# Side-chain replacements in a minibinder against a histidine triad nucleotide-binding protein

The target was a histidine triad nucleotide-binding protein from Alphaproteobacteria.

Target sequence: MYNSDNVFAKILGGQIPCKQVYSNEYALAFCDVNPRAKTHVLVIPRGAYTDIYDFTANAPAELQRGFWDAVRATVDTLGLNGNFRVVANTGAGAGQSVFHFHLHIMSDERFKTDF

Starting binder sequence: SERPLYGEPMTPEQREFAREFFQELMENMGASAEKYFDAKYVAGTFLAYGYITRAEFEERMAEIEEVYQRRLAEAQ

Modelled complex:
Amino acid sequence: MYNSDNVFAKILGGQIPCKQVYSNEYALAFCDVNPRAKTHVLVIPRGAYTDIYDFTANAPAELQRGFWDAVRATVDTLGLNGNFRVVANTGAGAGQSVFHFHLHIMSDERFKTDF
Amino acid sequence: SERPLYGEPMTPEQREFAREFFQELMENMGASAEKYFDAKYVAGTFLAYGYITRAEFEERMAEIEEVYQRRLAEAQ
Repeated sequence: MYNSDNVFAKILGGQIPCKQVYSNEYALAFCDVNPRAKTHVLVIPRGAYTDIYDFTANAPAELQRGFWDAVRATVDTLGLNGNFRVVANTGAGAGQSVFHFHLHIMSDERFKTDF
Repeated sequence: SERPLYGEPMTPEQREFAREFFQELMENMGASAEKYFDAKYVAGTFLAYGYITRAEFEERMAEIEEVYQRRLAEAQ
């Protein structure tokens, strides 16, 4: 089900540029080109996983740990002072538009919605 | 503003790359919602890095929408 010609796969392969925020051998964090908040950064694994359901089931433990390490390091790099959201959308009906697993790290002075 | 968000102003090489890249995207989009959203993201990326101007970005976004809607209708 993973389509290897998606835009995030092209970013990982170097065909499409990105504004890198953080990188380790398991993940890449980069600025979203269409930010929805004052800070909007995406974190993607360096592996072919469609969504969080696929990633948690099928990624090796080392890759999963390295991915979450990258999430923490990205927050630290961005200096978000303990105020940020991490969002994973799964499926088109829930707002997923690129089918390479990614987390949104978002921060703003005041979000308009509470959960 | 024609100034890119990241990097230097557009080079001839970047402009040609963007033109060829979009041609391929449009040819391969079909009625795929996934490829539609990918194309829009690429347009935003190329604008941010100065591969296309804002005017070209607006044209590409309109073209992407038009082609996608036409392909959806043809797929009926």

All structures and binding outcomes here were computed predictions, and none was checked by experiment.

## 1. Tyr49Leu

Tyr49Leu, in the binder's second helix, was predicted to bind more weakly than the starting design. The tyrosine had rested against target Pro17 and Cys18 and hydrogen-bonded to the backbone of Cys18 and Lys19. Leucine reached only Pro17, and binder Thr45 also lost touch with target Ile16. The shorter side chain probably could not cover this loop as the flat ring had.

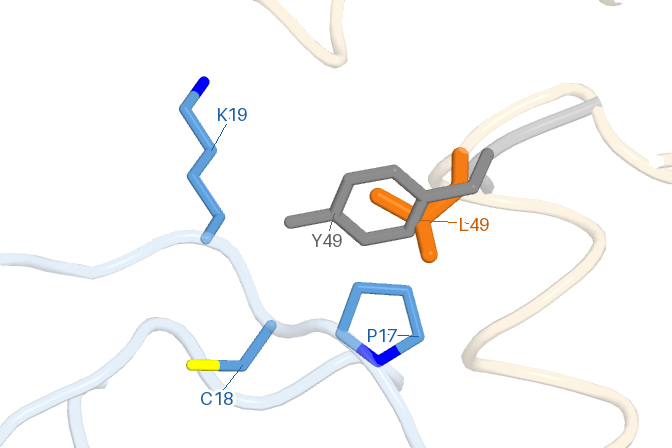
Tyr49Leu beside target Pro17, Cys18 and Lys19, with the old side chain in gray, the new one in orange and target residues in blue. Here and below, any dashes link polar atoms that lie close in one sampled model; the discussion ignores those that don't recur across predictions.

## 2. Asp38Val

Asp38Val ranked far worse than the start. The aspartate, also in the second helix, had sat against target Asn6 and Val7, whereas the mutant could not be placed reliably on the target. A nonpolar, beta-branched side chain may have been a poor match for the polar groups there.

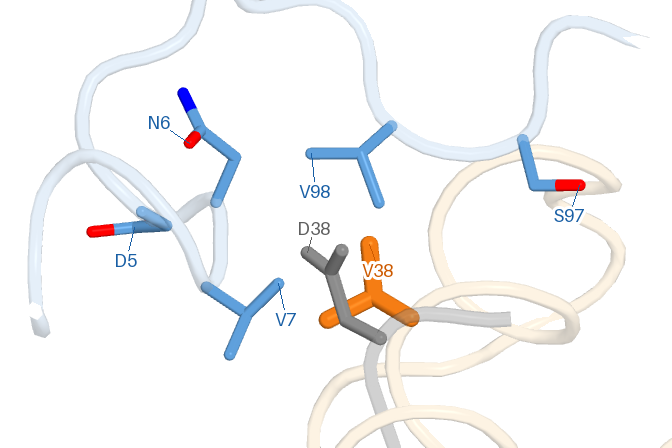
Asp38Val near target Asp5, Asn6, Val7, Ser97 and Val98.

## 3. Tyr6Ser + Leu25Phe + Tyr41Gln + Ala48Ile

Tyr6Ser + Leu25Phe + Tyr41Gln + Ala48Ile was a much poorer predicted binder than the start. Binder Tyr41 had lain against target Val7, Phe8 and Val33, and Tyr6, in a binder loop, against target Lys19. Binder Leu25 and Ala48 had only grazed target Lys10 and Val33, respectively. Losing aromatic packing was a plausible cause, but no dependable complex emerged and no single replacement could be blamed.

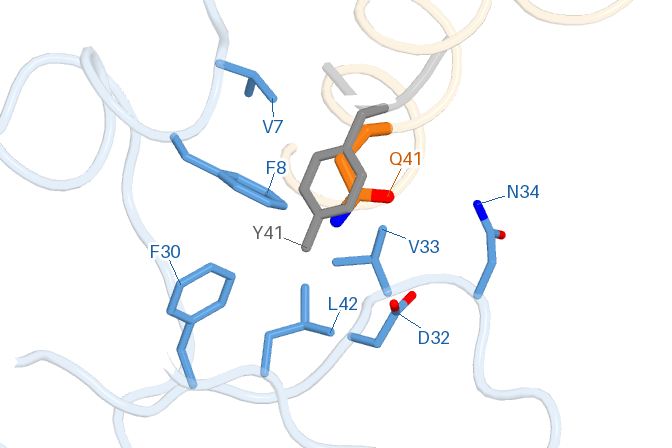
Tyr41Gln among target residues including Val7, Phe8, Asp32 and Val33.

## 4. Tyr49Ile

Tyr49Ile was expected to hurt the starting design badly. No trustworthy binding arrangement was found. Like leucine, isoleucine lacks a ring to lay along target Pro17 and Cys18, and its branching close to the backbone may have made the fit harder still.

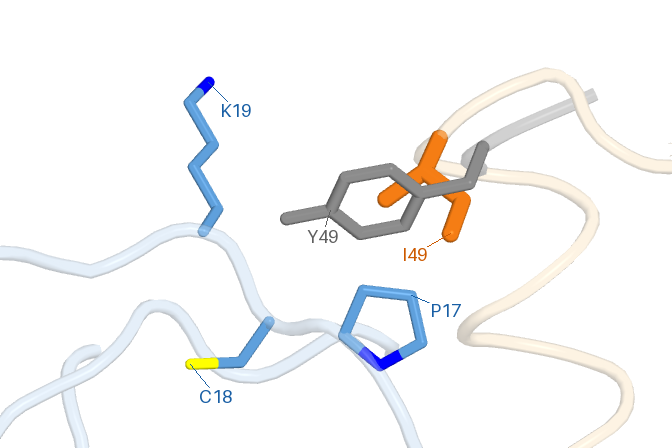
Tyr49Ile next to target Pro17, Cys18 and Lys19.

## 5. Tyr49Trp

With Tyr49Trp, the binder ranked worse than the start. Its position on the target was uncertain, so the new contacts could not be read. Aromatic character alone was apparently insufficient, perhaps because the indole was too bulky for the tyrosine's place by target Pro17 and Cys18.

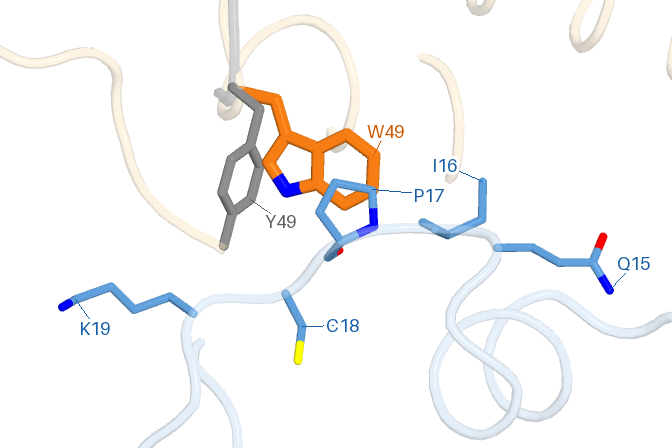
Tyr49Trp, laid onto the earlier design's pose, alongside target Gln15 through Lys19.

## 6. Phe17Lys + Phe37Lys + Asp38Glu + Ala48Arg

Phe17Lys + Phe37Lys + Asp38Glu + Ala48Arg was predicted to be severely damaging to the starting design. Binder Phe37 had leaned on target Ser97 and binder Asp38 on target Asn6 and Val7, while binder Phe17 and Ala48 had just brushed target Gln15 and Val33. The mutant gave no convincing complex. Long, charged side chains may have been costly to bury, though their effects could not be separated.

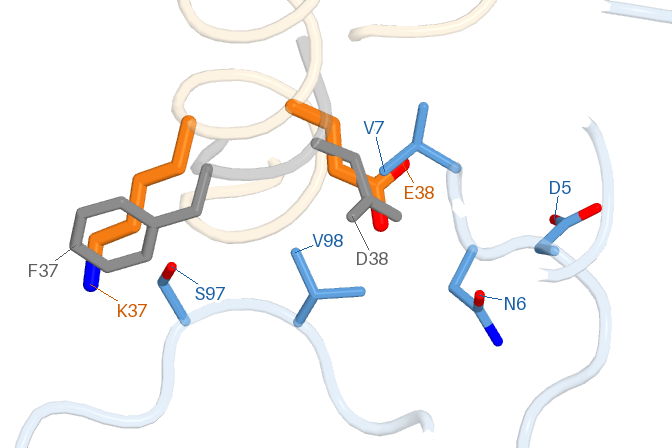
Asp38Glu and Phe37Lys with target Asp5, Asn6, Val7, Ser97 and Val98.

## 7. Gly44Ser

Gly44Ser was predicted to bind more tightly than the start and became the best design so far. Glycine, in the binder's second helix, had hardly reached target Val33. Serine packed against it and hydrogen-bonded to target Asn34, suggesting that a small polar side chain filled unused space. Replacing glycine could also have steadied the helix.

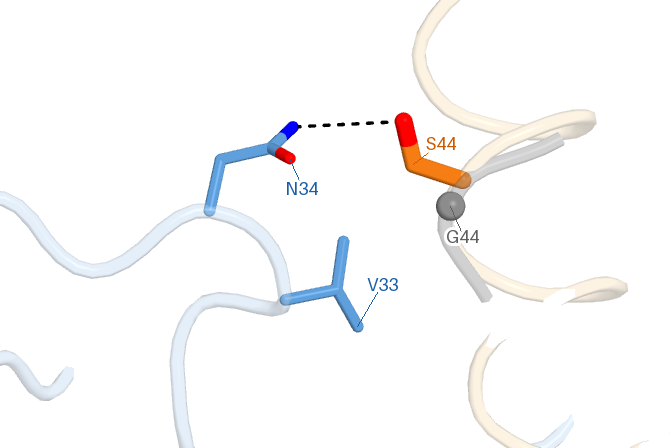
Gly44Ser facing target Val33 and Asn34.

## 8. Tyr49Phe

Adding Tyr49Phe gave a better predicted binder than Gly44Ser alone, and both were carried forward. Removing the hydroxyl cost the hydrogen bonds to the target backbone, but the ring now lay against target Lys19 as well as Pro17 and Cys18. Taken with the leucine, isoleucine and tryptophan mutants, this suggested that a ring of the appropriate size mattered most. A hydroxyl must shed water to bond at an interface, so its net contribution can be small.

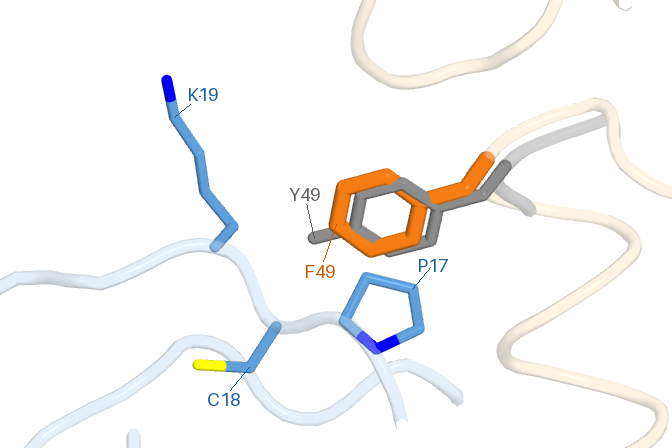
Tyr49Phe alongside target Pro17, Cys18 and Lys19.

## 9. Thr45Phe

Thr45Phe ranked far worse than the best design so far. Threonine had touched target Ile16 and Pro17, whereas phenylalanine reached Val7, Ile11, Ile16, Phe30 and Val33, and binder Tyr41 gained target Val98.

Elsewhere, binder Glu34 lost its hydrogen bond to target Asn3, binder Lys35 its salt bridge to target Asp5, and binder Ser44 its packing against target Val33. The large ring may have entered the hydrophobic patch at the price of shifting the rest of the helix.

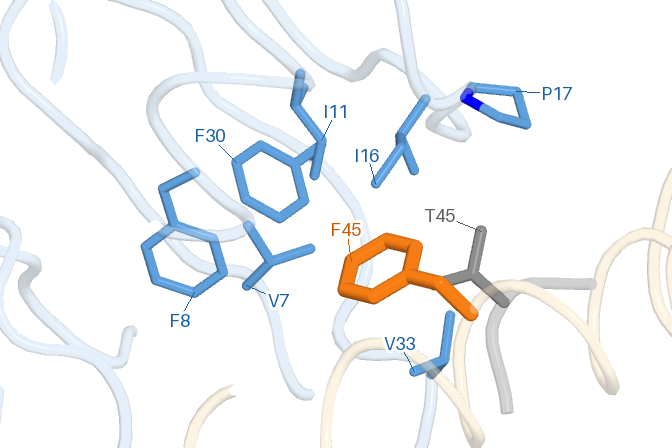
Thr45Phe amid target residues including Val7, Ile11, Ile16, Phe30 and Val33.

## 10. Asp38Ser

Asp38Ser was predicted to be tolerated, with no clear gain, and was not kept. In the best design so far, Asp38 hydrogen-bonded to the backbone of target Val7. Serine preserved that bond, which probably explained the tolerance, but let go of target Asn6. Binder Glu34 traded its hydrogen bond with target Asn3 for one to the Phe99 backbone, binder Phe37 gained target Val98, and binder Thr45 lost target Ile16.

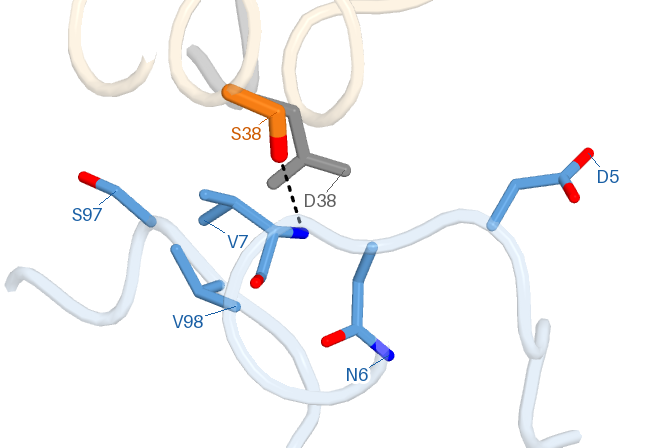
Asp38Ser near target Asp5, Asn6, Val7, Ser97 and Val98.

## 11. Glu24Lys

Glu24Lys ranked about level with the best design so far and was set aside. Neither side chain at this first-helix position made a lasting contact with the target, which likely explained why reversing the charge mattered so little. Binder Thr45 again slipped away from target Ile16, without evident cost.

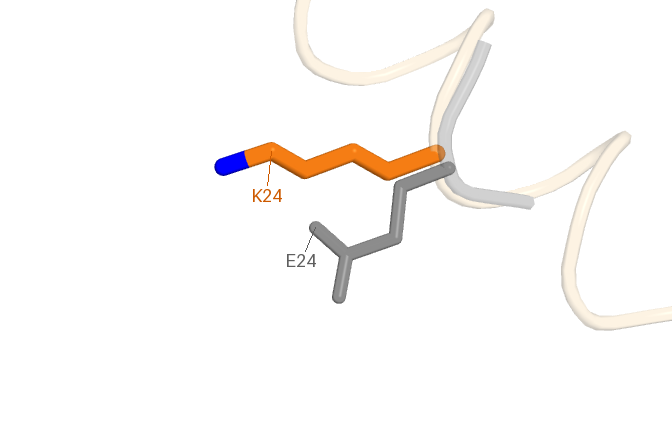
Glu24Lys, with no target residue near enough to be drawn.

## 12. Asp38Asn

Asp38Asn was expected neither to help nor to hurt, so the best design so far stood. Asparagine retained both the packing against target Asn6 and Val7 and the hydrogen bond to the Val7 backbone. The site seemed to need a compact hydrogen-bonding group, with the negative charge optional.

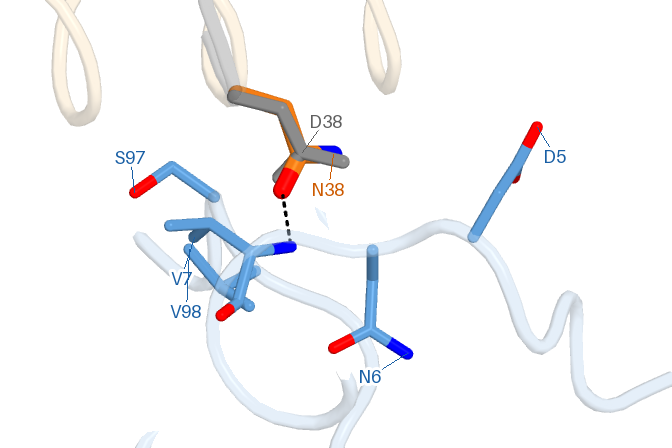
Asp38Asn beside target Asp5, Asn6, Val7, Ser97 and Val98.

## 13. Phe17His + Phe21Tyr + Glu34Thr + Tyr41Leu

Phe17His + Phe21Tyr + Glu34Thr + Tyr41Leu was predicted to bind far more weakly than the best design so far. Binder Leu41 held only target Val7, giving up Phe8, Val33 and a hydrogen bond to the Val33 backbone. Binder Thr34 lost the bond to target Asn3 and scarcely met Phe99. In the binder's first helix, Tyr21 still touched target Lys10 and Ile16, while His17 had no stable partner.

The salt bridge from binder Lys35 also disappeared, as did the packing of binder Asp38 and Ser44 against target Asn6 and Val33. Removing Tyr41 was a reasonable suspect, but it was never tested alone.

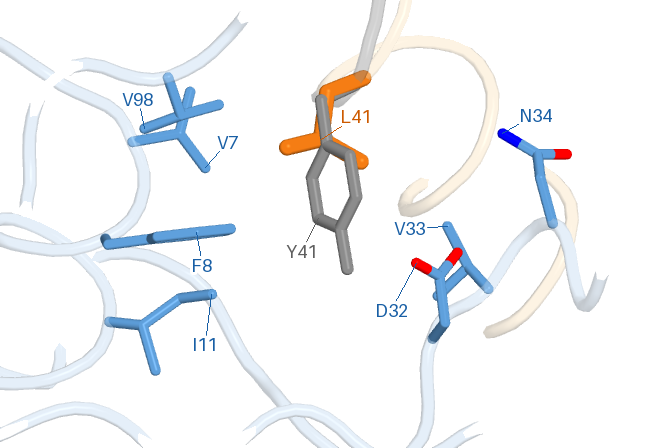
Tyr41Leu among target residues including Val7, Phe8, Val33 and Val98.

## 14. Phe37Leu

Phe37Leu made an equally good predicted binder, roughly speaking, and did not displace the best design so far. Leucine leaned on target Ser97 just as phenylalanine had, so this contact apparently did not require a ring.

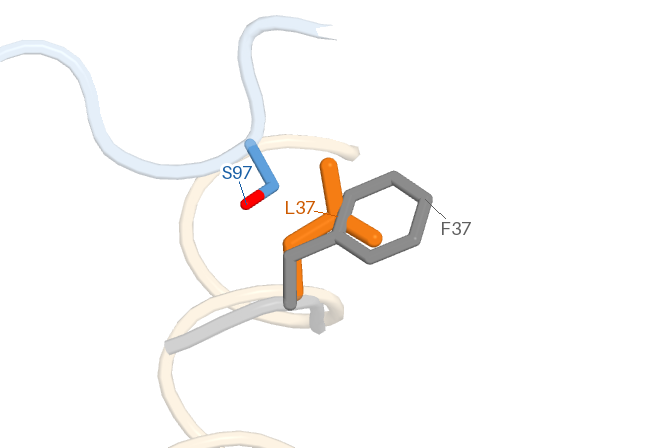
Phe37Leu next to target Ser97.

## 15. Glu24Lys + Phe37Leu + Asp38Asn + Thr45Val

Glu24Lys + Phe37Leu + Asp38Asn + Thr45Val was predicted to be advantageous, and the whole set joined the best design so far. Binder Val45 settled against target Val33, leaving Ile16 and Pro17. Binder Leu37 kept target Ser97, binder Asn38 kept target Asn6 and the Val7 backbone bond, and binder Lys24 still had no regular partner.

Binder Tyr41 gained a hydrogen bond to target Asp32 and packing against Val98, and binder Phe17 reached target Ile16. The salt bridge from binder Lys35 and the packing of Ser44 against target Val33 were lost.

Valine resembles threonine in size but swaps the hydroxyl for a methyl, which may have suited this hydrophobic patch. The other replacements had each been neutral, but Thr45Val was never isolated, so the gain could have depended on the combination.

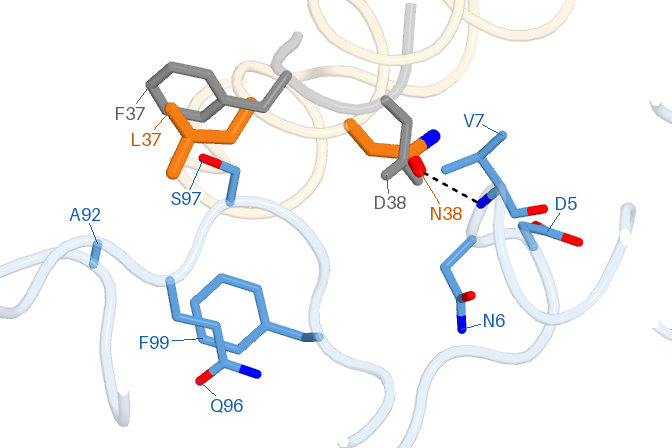
Asp38Asn and Phe37Leu with target residues including Asn6, Val7, Ser97 and Phe99.

## 16. Asn38Ile

Asn38Ile was expected to hurt the best design so far severely. Isoleucine still touched target Asn6 but lost the hydrogen bond to the Val7 backbone, and binder Tyr41 lost its contacts with target Asp32 and Val98. Together with Asp38Val, this suggested that a nonpolar, beta-branched residue could not stand in for the polar anchor.

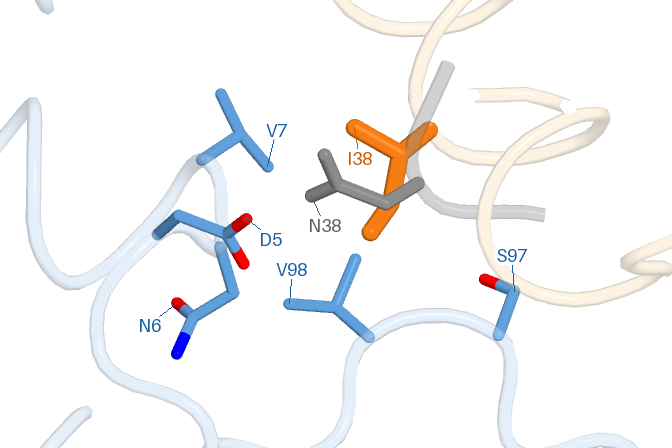
Asn38Ile near target Asp5, Asn6, Val7, Ser97 and Val98.

## The final design and what the target wanted

Mutant 15 was the overall best, carrying Glu24Lys + Phe37Leu + Asp38Asn + Gly44Ser + Thr45Val + Tyr49Phe. It ranked far better than the start, and its interface was predicted with confidence.

Final binder sequence: SERPLYGEPMTPEQREFAREFFQKLMENMGASAEKYLNAKYVASVFLAFGYITRAEFEERMAEIEEVYQRRLAEAQ

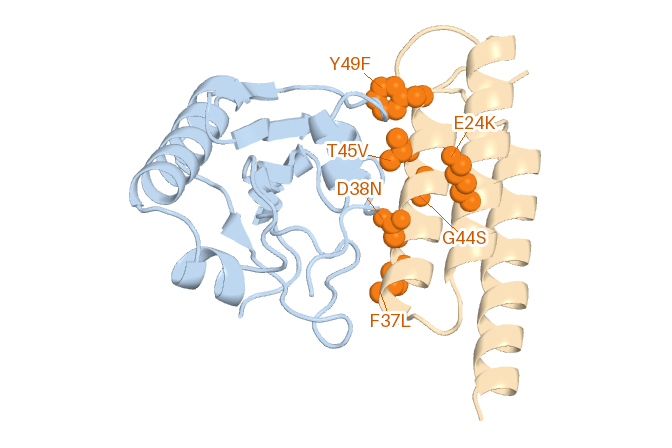
The whole final complex, with the target in pale blue, the binder in pale orange and side chains that differ from the start as orange spheres.

The binder's second helix carried most of the modelled interface. Its Tyr41 lay against target Val7, Phe8, Val33 and Val98 and bonded to Asp32. Binder Val42 and Ala48 added packing at target Val7 and Val33, while binder Phe17, Phe21 and Phe46 gathered around target Ile16.

Along the binder, the predictions favored phenylalanine at 49, serine over glycine at 44, and a small hydrogen-bonding residue at 38, whether aspartate, asparagine or serine. They also favored keeping Tyr41 and using valine at 45, although that evidence came only from combined replacements. Position 37 accepted leucine or phenylalanine, and 24 accepted either charge. The choices to avoid were valine or isoleucine at 38, a bulky ring at 45, and leucine, isoleucine or tryptophan at 49.